# A nanobody against cytidine deaminase

The target was cytidine deaminase from Cytophagales.

Target sequence: MKSLKLEIPLTSYATEAELPLDEQTLVEQARQATYKSYAPYSNFHVGAALLLEDGTIFTAGNQENAAFPSGSCAERSAVFYVGSNYPDKKIKAIAVLARPGTGDVFQAVSPCGNCRQSLLEYEHRQKQPIRLLMLQPKGGIIAMDSIADLLPVKFDADDLFGK

Starting nanobody, numbered sequentially like the target: QVQLVESGGGLVQAGGSLRLSCAASGRTSDLLYMGWFRQAPGKERDIVAAIFWSRGITYYADSVKGRFTISRDNAKNTVYLQMNSLKPEDTAVYYCNALLSAPIYRPEDGSWGQGTQVTVSS

Predicted complex (target, then binder):
């Protein structure tokens, strides 16, 4: 028997001011996207912003449903729109954050497993990492260099086709 | 749409200071950030500084850090650029820029001022 270890690198930025302008813009756009959330059942508003290689930004908020499985997270809403309408454009980064309740207090959130798998498909298709930006609970930003780092034993088209 | 009115440019000796201002009017409720770009003759327009409207977070290009300060007056929807320790290489047309929050943001969707000349003589 042999025990293996895998290390997942994270980058901590003490403030958003440490980010380049396009990433600061992306985080602020994700913040604004929380106000486009339809979350009458949870009152948990999630915003996502996708940065494309040409500087274009797409945003979405989560969309809940009375039949919970029929809802969509913010990340999936954004990435499916981009995948359908702009299939030839590479995604550079995604920012995700939450605004609980009715106030203007923003909270850290990580993509759910369903959203992780959805984002991974597009990272694999484009053959270029998608950078992830999230709030830290104590302020600042946590960044990951790739969506695959959220799925350390991942499943993609290479696994499906035996590559 | 947002209309931008710039002021404060001019001629100044090296080591001097200038303060630019830019007032926004029109649909300002959706402001994401306001900022300053500059364009020297024969060069591309480059970011100088920006301030994000809701939280007041600032961005500075490396070439101006420690010398320039961006600030805002929310009540007047106005952004200021205090330029200290000016150098001849700061000579450029300075443009005010505003970006609105939108479901789809394209770089060309930003609003721009007319530009104000800043000339730093030795």
């Amino acid at each position: 028997m042999k025990s293996l270890k895998l290390e997942i690198p994270l980058t901590s930025y003490a403030t958003e001011a440490e980010l380049p302008l396009d990433e600061q813009t992306l985080v602020e756009q994700a913040r604004q996207a929380t106000y486009k959330s339809y979350a009458p059942y949870s009152n948990f508003h999630v915003g996502a912003a996708l940065l494309l290689e040409d500087g274009t930004i797409f945003t979405a908020g989560n969309q809940e449903n009375a039949a919970f499985p029929s809802g969509s997270c913010a990340e999936r809403s954004a990435v499916f729109y981009v995948g359908s309408n702009y299939p030839d454009k590479k995604i550079k980064a995604i920012a995700v954050l939450a605004r609980p309740g009715t106030g203007d207090v923003f909270q850290a959130v990580s993509p759910c497993g369903n959203c992780r798998q959805s984002l991974l498909e597009y990272e694999h298709r484009q053959k270029q990492p998608i950078r992830l930006l999230m709030l830290q609970p104590k302020g600042g930003i946590i960044a990951m260099d790739s969506i695959a780092d959220l799925l350390p034993v991942k499943f993609d088209a290479d696994d499906l086709f035996g590559k | 749409q947002v209309q931008l009115v710039e002021s404060g440019g001019g001629l100044v000796q090296a080591g001097g200071s200038l303060r630019l201002s830019c007032a926004a009017s029109g649909r300002t409720s959706d402001l994401l950030y306001m900022g300053w770009f500059r364009q020297a003759p024969g060069k591309e327009r480059d970011i100088v500084a920006a301030i994000f409207w809701s939280r007041g977070i600032t961005y500075y290009a490396d070439s101006v850090k420690g010398r320039f300060t961006i600030s805002r007056d929310n009540a007047k929807n106005t952004v200021y650029l205090q330029m200290n320790s000016l150098k001849p290489e700061d000579t450029a047309v300075y443009y005010c820029n505003a970006l609105l929050s939108a479901p789809i943001y394209r770089p060309e969707d930003g609003s721009w001022g007319q530009g104000t000349q800043v000339t730093v003589s030795s």

All structures and binding outcomes here were computed, and none was checked by experiment.

## CDR3 and the neighbouring loops

The first mutant changed binder Thr58 to Ile and Pro103 to Asp. Thr58 had grazed target Ala17 and Gln24, while Pro103 had formed backbone hydrogen bonds with target Thr59. Once these changes were introduced, the nanobody became a weaker predicted binder than the starting baseline. Ile58 remained marginal, and Asp103 kept the backbone bonds while adding a salt bridge to target Lys36. The contacts did not explain the decline.

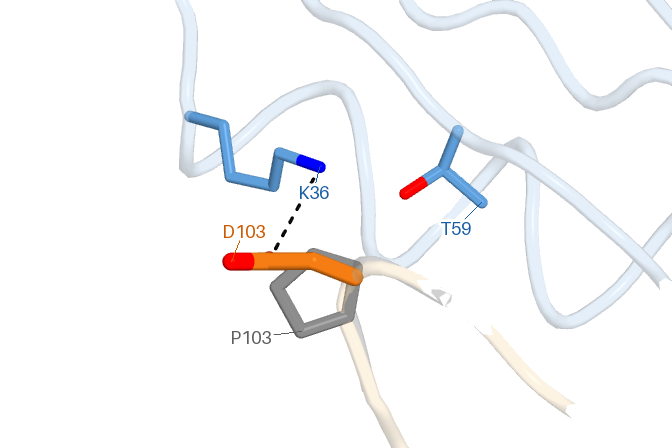
Binder Pro103 to Asp beside target Lys36 and Thr59, with the old side chain gray, the new one orange and target residues blue. The close-ups each come from a single predicted structure, whose polar contacts are dashed; the text follows the consensus of the predictions, so the two can differ.

Next, binder Leu32, which lay against target Glu28 and Gln29, became Ile. Ser101, which hydrogen-bonded to target Gln29 and touched Gln32, became Arg. The pair was predicted to be about neutral for binding. Ile32 reached only Glu28, Arg101 bonded to Gln32 instead of Gln29, and binder Pro103 lost one bond to target Thr59. The new bond may have offset the small losses.

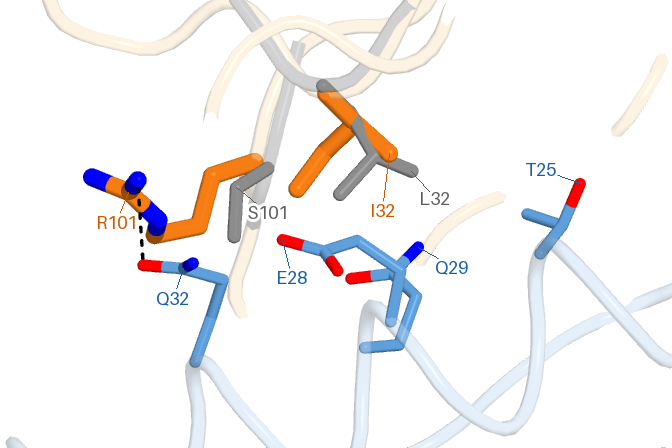
Binder Leu32 to Ile and Ser101 to Arg near target Thr25, Glu28, Gln29 and Gln32.

## CDR2 and the target helix

Binder Tyr59 to Gly was combined with Pro103 to Met. The tyrosine had covered target Pro20, Leu21 and Gln24, and the proline had paired with the target's Thr59 backbone. Following these changes, the complex showed severely impaired predicted binding and could not be modelled reliably. Removing a broad aromatic contact was a plausible cause, though the methionine could have contributed.

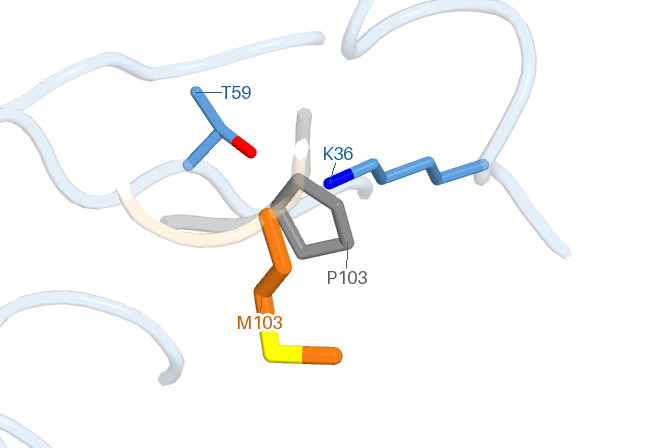
Binder Pro103 to Met with target Lys36 and Thr59.

Another mutant changed binder Phe52 to Met and Arg55 to Pro. Phe52 had rested on target Leu21, Gln24, Thr25 and Glu28. Arg55 had formed a salt bridge with target Glu16 while lying against the like-charged Arg31. With both substitutions, the nanobody became a far weaker predicted binder, and its placement was uncertain. Flexible methionine may have replaced the flat ring poorly, or proline may have distorted CDR2.

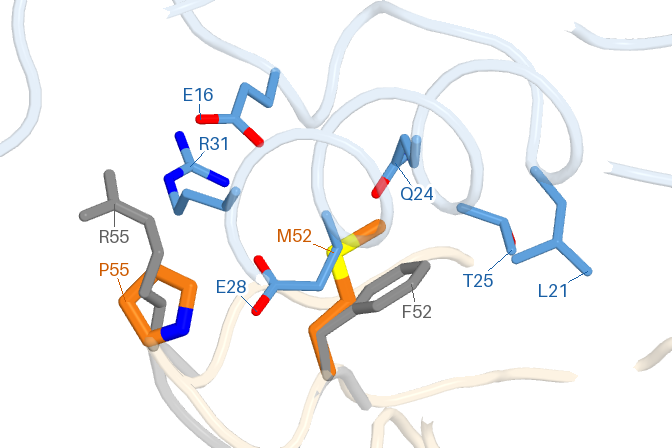
Binder Phe52 to Met and Arg55 to Pro, laid onto the baseline pose, with target Glu16, Leu21, Gln24, Thr25, Glu28 and Arg31.

Binder Phe52 to Tyr then added a hydroxyl to that same ring, alongside Leu99 to Pro at a position that had only brushed target Thr25. For this binder, the pair greatly hindered predicted binding, leaving no dependable model of the complex. The hydroxyl may have been hard to accommodate, while proline could have disturbed the base of CDR3.

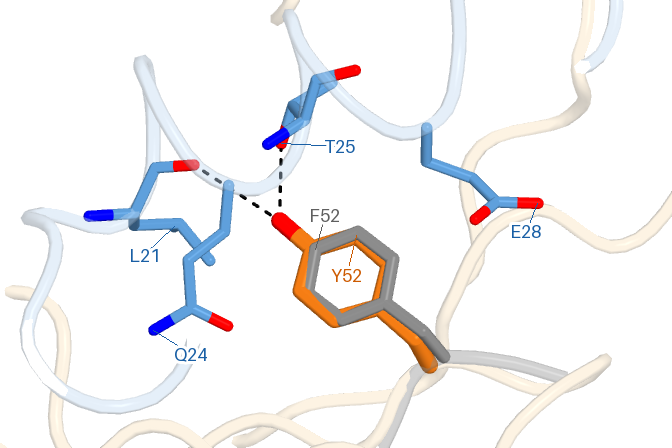
Binder Phe52 to Tyr with target Leu21, Gln24, Thr25 and Glu28.

## The polar contacts around Thr25 and Glu28

Binder Arg55 to Ser and Pro103 to Ser altered the residues facing target Glu16 and Arg31, and target Thr59, respectively. Afterwards, the complex showed essentially unchanged predicted binding. Ser55 hydrogen-bonded to target Glu28, and Ser103 reached target Lys36 while preserving the backbone pairing, although binder Ser101 lost its bond to target Gln29. Giving up a salt bridge may have been balanced by new bonds and relief from Arg31's positive charge.

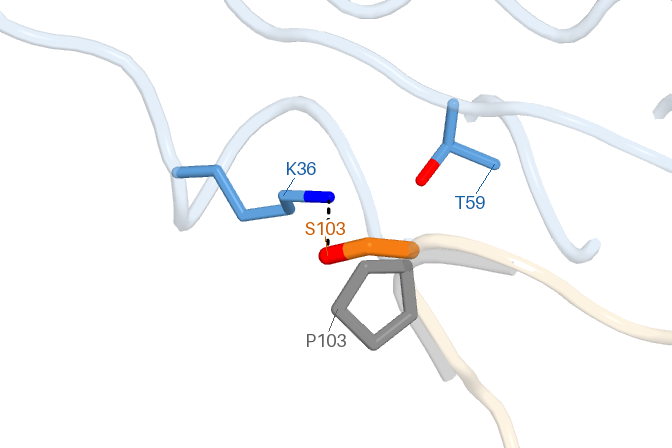
Binder Pro103 to Ser with target Lys36 and Thr59.

The next mutant changed binder Tyr33 to Lys and Ile57 to Val. Both contacts had been slight, Tyr33 with target Leu21 and Thr25, and Ile57 with target Glu16 and Gln24. Once these changes were made, the nanobody became a tighter predicted binder, and this mutant became the baseline. Lys33 hydrogen-bonded to target Thr25, while Val57 made no lasting contact. Binder Ala102 and Arg106 gained bonds to target Thr59 and Tyr86, respectively, and Ser101 lost its bond to target Gln29. The slender lysine perhaps reached the threonine hydroxyl more easily than the ring had, though the gain could have come from either change.

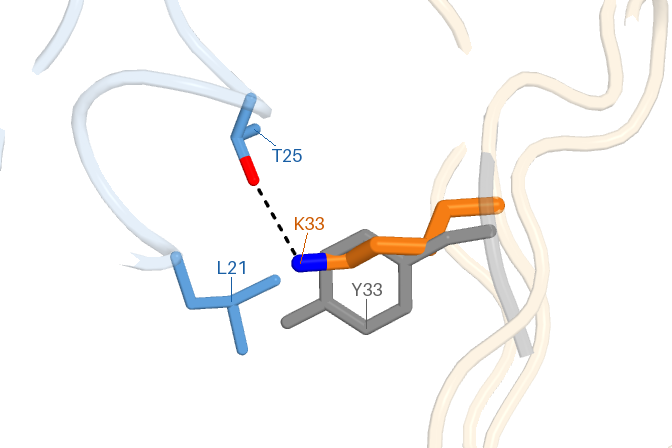
Binder Tyr33 to Lys with target Leu21 and Thr25.

Binder Leu99 to Gln and Ala102 to Gly followed. Leu99 had skimmed target Thr25 and Gln29, and the Ala102 backbone had bonded to target Thr59. Together they helped predicted binding and were carried into a new baseline. Gln99 had no persistent contact, and the Gly102 backbone bonded to target Gln29 instead. Binder Tyr105 settled against target Thr25, while Ser101 and Ile104 lost their packing against target Gln32 and Tyr81, respectively. Glycine's backbone freedom may have let CDR3 seat itself better, but its effect was not separated from the glutamine's.

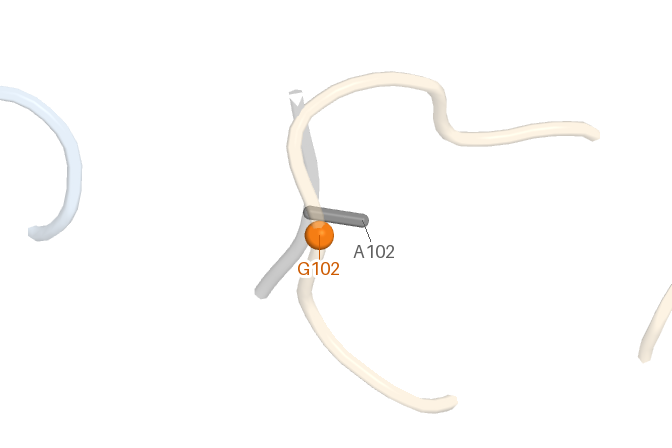
Close-up of binder Ala102 to Gly.

Binder Lys33, the partner of target Thr25, was then changed to Asn, and Arg55, lying against target Arg31, to Ala. Following these changes, the complex showed impaired predicted binding. Both shorter side chains made only glancing contact. Binder Val57 now touched target Glu16, but Ser54 and Gly102 lost their bonds to target Glu28 and Gln29. The combined loss of polar contacts probably mattered, since alanine, unlike the earlier serine, offered no replacement bond.

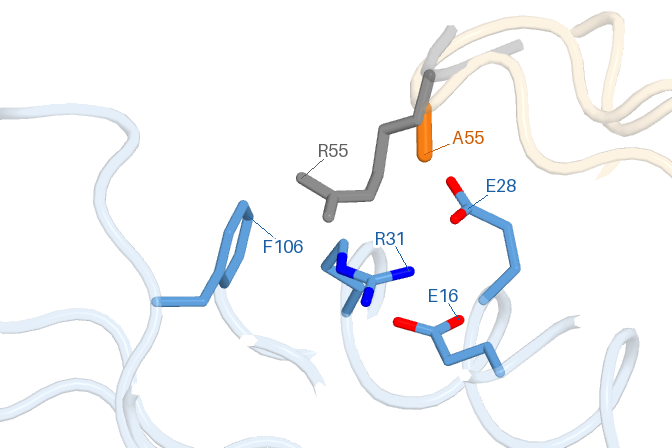
Binder Arg55 to Ala near target Glu16, Glu28 and Arg31.

## CDR3 along the target strand

Binder Arg55 to Ser, again at the contact with target Arg31, was paired with Ile104 to Pro, at the contact with target Phe58. Once they were introduced, the nanobody was predicted to be neither a tighter nor a weaker binder. Pro104 lay against target Thr56 and Phe58, apparently an adequate nonpolar substitute, although binder Pro103 lost its backbone pairing. Binder Ser55 took over from Ser54 in bonding to target Glu28, as Ser101 did from Gly102 at target Gln29.

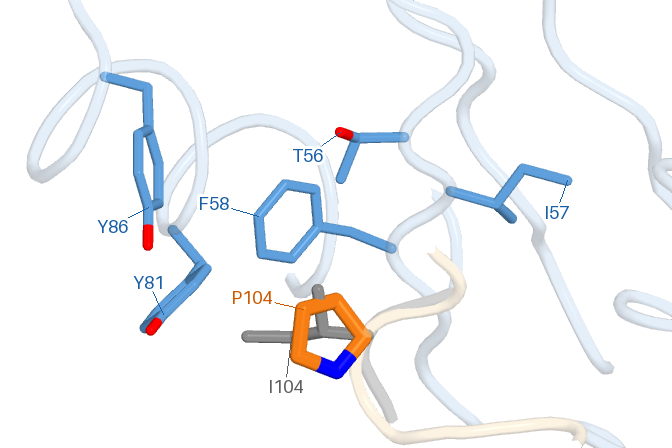
Binder Ile104 to Pro with target Thr56, Ile57, Phe58, Tyr81 and Tyr86.

Binder Ser101 to Tyr came with Arg106 to Ala. The serine had scarcely reached target Gln29, and the arginine had rested on target Thr56. For this binder, the combination hindered predicted binding. Tyr101 packed against target Gln29 and Gln32, but Ala106 lost contact. Binder Lys33 traded its bond to target Thr25 for packing on Leu21, and Gly102 lost its bond to target Gln29. The bulky ring may have displaced the loop, or the truncation may have loosened it.

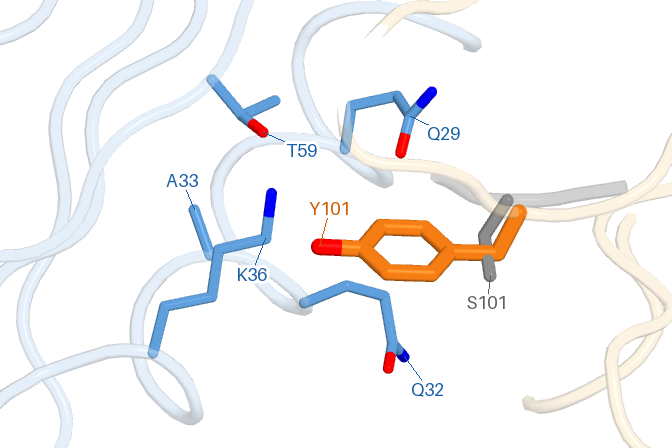
Binder Ser101 to Tyr with target Gln29, Gln32, Ala33, Lys36 and Thr59.

Two binder prolines were replaced next, Pro103 to Asn opposite target Thr59 and Pro107 to Leu at the contact with target Gly55. The resulting complex showed little change in predicted binding. Asn103 kept the backbone pairing and bonded to target Lys36, Leu107 made no steady contact, and binder Ser101 regained target Gln32. As with serine at 103, reaching Lys36 brought no net gain, suggesting that this contact was peripheral.

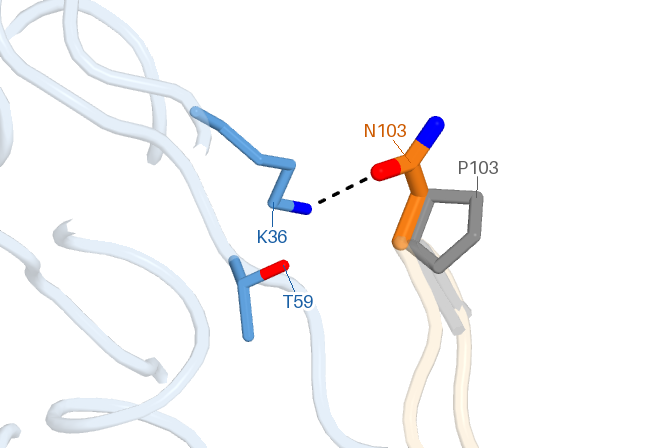
Binder Pro103 to Asn with target Lys36 and Thr59.

## The helix face from Leu21 to Gln32

Binder Phe52 to Tyr, on the patch formed by target Leu21, Gln24, Thr25 and Glu28, was now combined with Ile104 to Leu, against target Phe58. With these changes, the nanobody became a much weaker predicted binder. Leu104 retained its contact, whereas Tyr52 hydrogen-bonded to target Thr25 and left Leu21. Binder Gly102 also switched from target Gln29 to Thr59, and Ser101 touched target Gln32. Satisfying the hydroxyl probably drew the ring away from its hydrophobic partner.

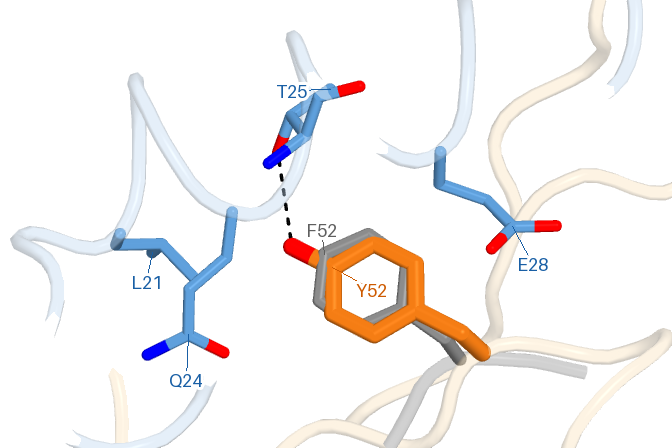
Binder Phe52 to Tyr with target Leu21, Gln24, Thr25 and Glu28.

Binder Leu32 to Phe enlarged the residue against target Glu28 and Gln29, while Arg106 to Ile shortened the one against target Thr56. The pair was roughly binding-neutral in the prediction. Phe32 extended its contacts to target Thr25 and Gln32, Ile106 only grazed Thr56, and binder Arg55 gained a salt bridge to target Glu28. Binder Lys33, Ser54 and Gly102 all lost hydrogen bonds, so the gains seemed merely to compensate.

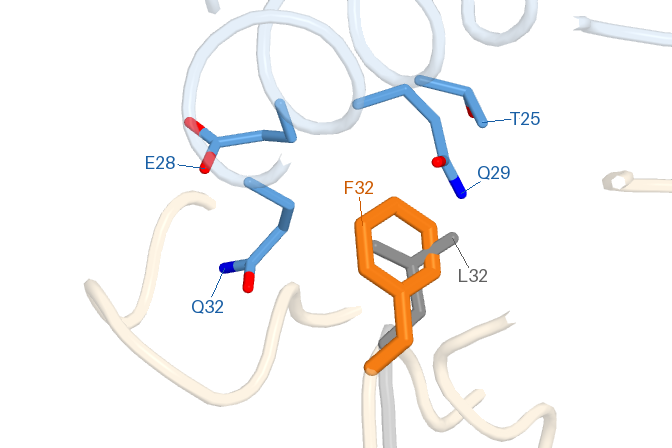
Binder Leu32 to Phe with target Thr25, Glu28, Gln29 and Gln32.

Binder Phe52 to Tyr, at the same helix patch, was also paired with Thr58 to Tyr, where the threonine had lightly touched target Ala17 and Gln24. Following these changes, the complex showed greatly impaired predicted binding. Tyr52 bonded to the backbone of target Gln24 and Thr25 but packed only on Glu28. Tyr58 reached target Leu21, which binder Ile47 lost. Binder Arg55 formed a salt bridge with target Glu28, and Gly102 again moved its bond to target Thr59. Tyr52 had now accompanied a large decline with three different partner changes, making it the likely cause.

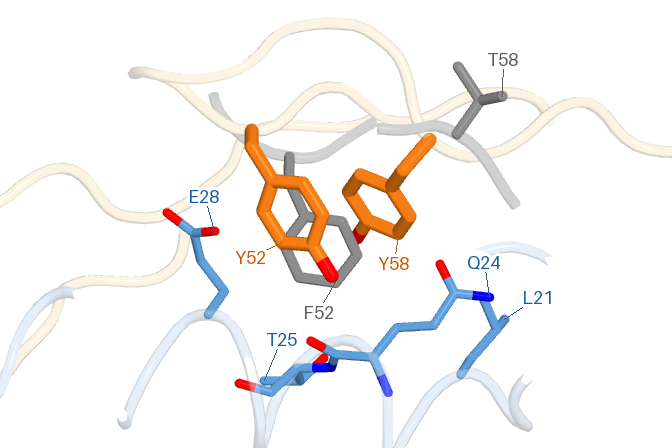
Binder Phe52 to Tyr and Thr58 to Tyr with target Leu21, Gln24, Thr25 and Glu28.

## What the target wanted from a binder

The best design carried Tyr33 to Lys, Ile57 to Val, Leu99 to Gln and Ala102 to Gly. Its predicted binding was far better than that of the starting nanobody, with moderate confidence in the modelled interface.

Final sequence: QVQLVESGGGLVQAGGSLRLSCAASGRTSDLLKMGWFRQAPGKERDIVAAIFWSRGVTYYADSVKGRFTISRDNAKNTVYLQMNSLKPEDTAVYYCNAQLSGPIYRPEDGSWGQGTQVTVSS

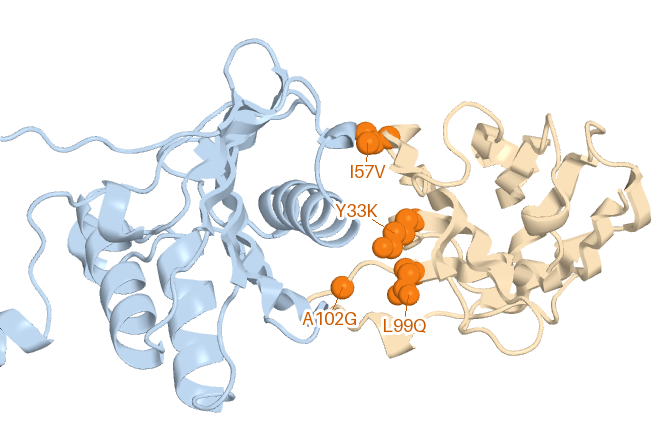
The final complex, with the target pale blue, the binder pale orange and the changed side chains as orange spheres.

The predictions favored nonpolar and aromatic cover around target Leu21, supplied by binder Ile47, Phe52 and Tyr59. Along the same helix, they favored hydrogen bonds from binder Lys33, Ser54 and the Gly102 backbone to target Thr25, Glu28 and Gln29, respectively. On the target strand, binder residues 103 and 105 paired their backbones with Thr59 and Ile57, while a nonpolar side chain at binder 104 covered target Phe58.

Within paired changes, the binder tolerated Ile or Phe at 32, Ser at 55, and Ser or Asn at 103. The predictions argued most strongly against replacing binder Phe52, even with tyrosine. More tentatively, they disfavored stripping the ring from binder Tyr59 or placing proline at binder 55 or 99. Added hydrogen bonds and salt bridges did not make up for disturbing the packing around target Leu21.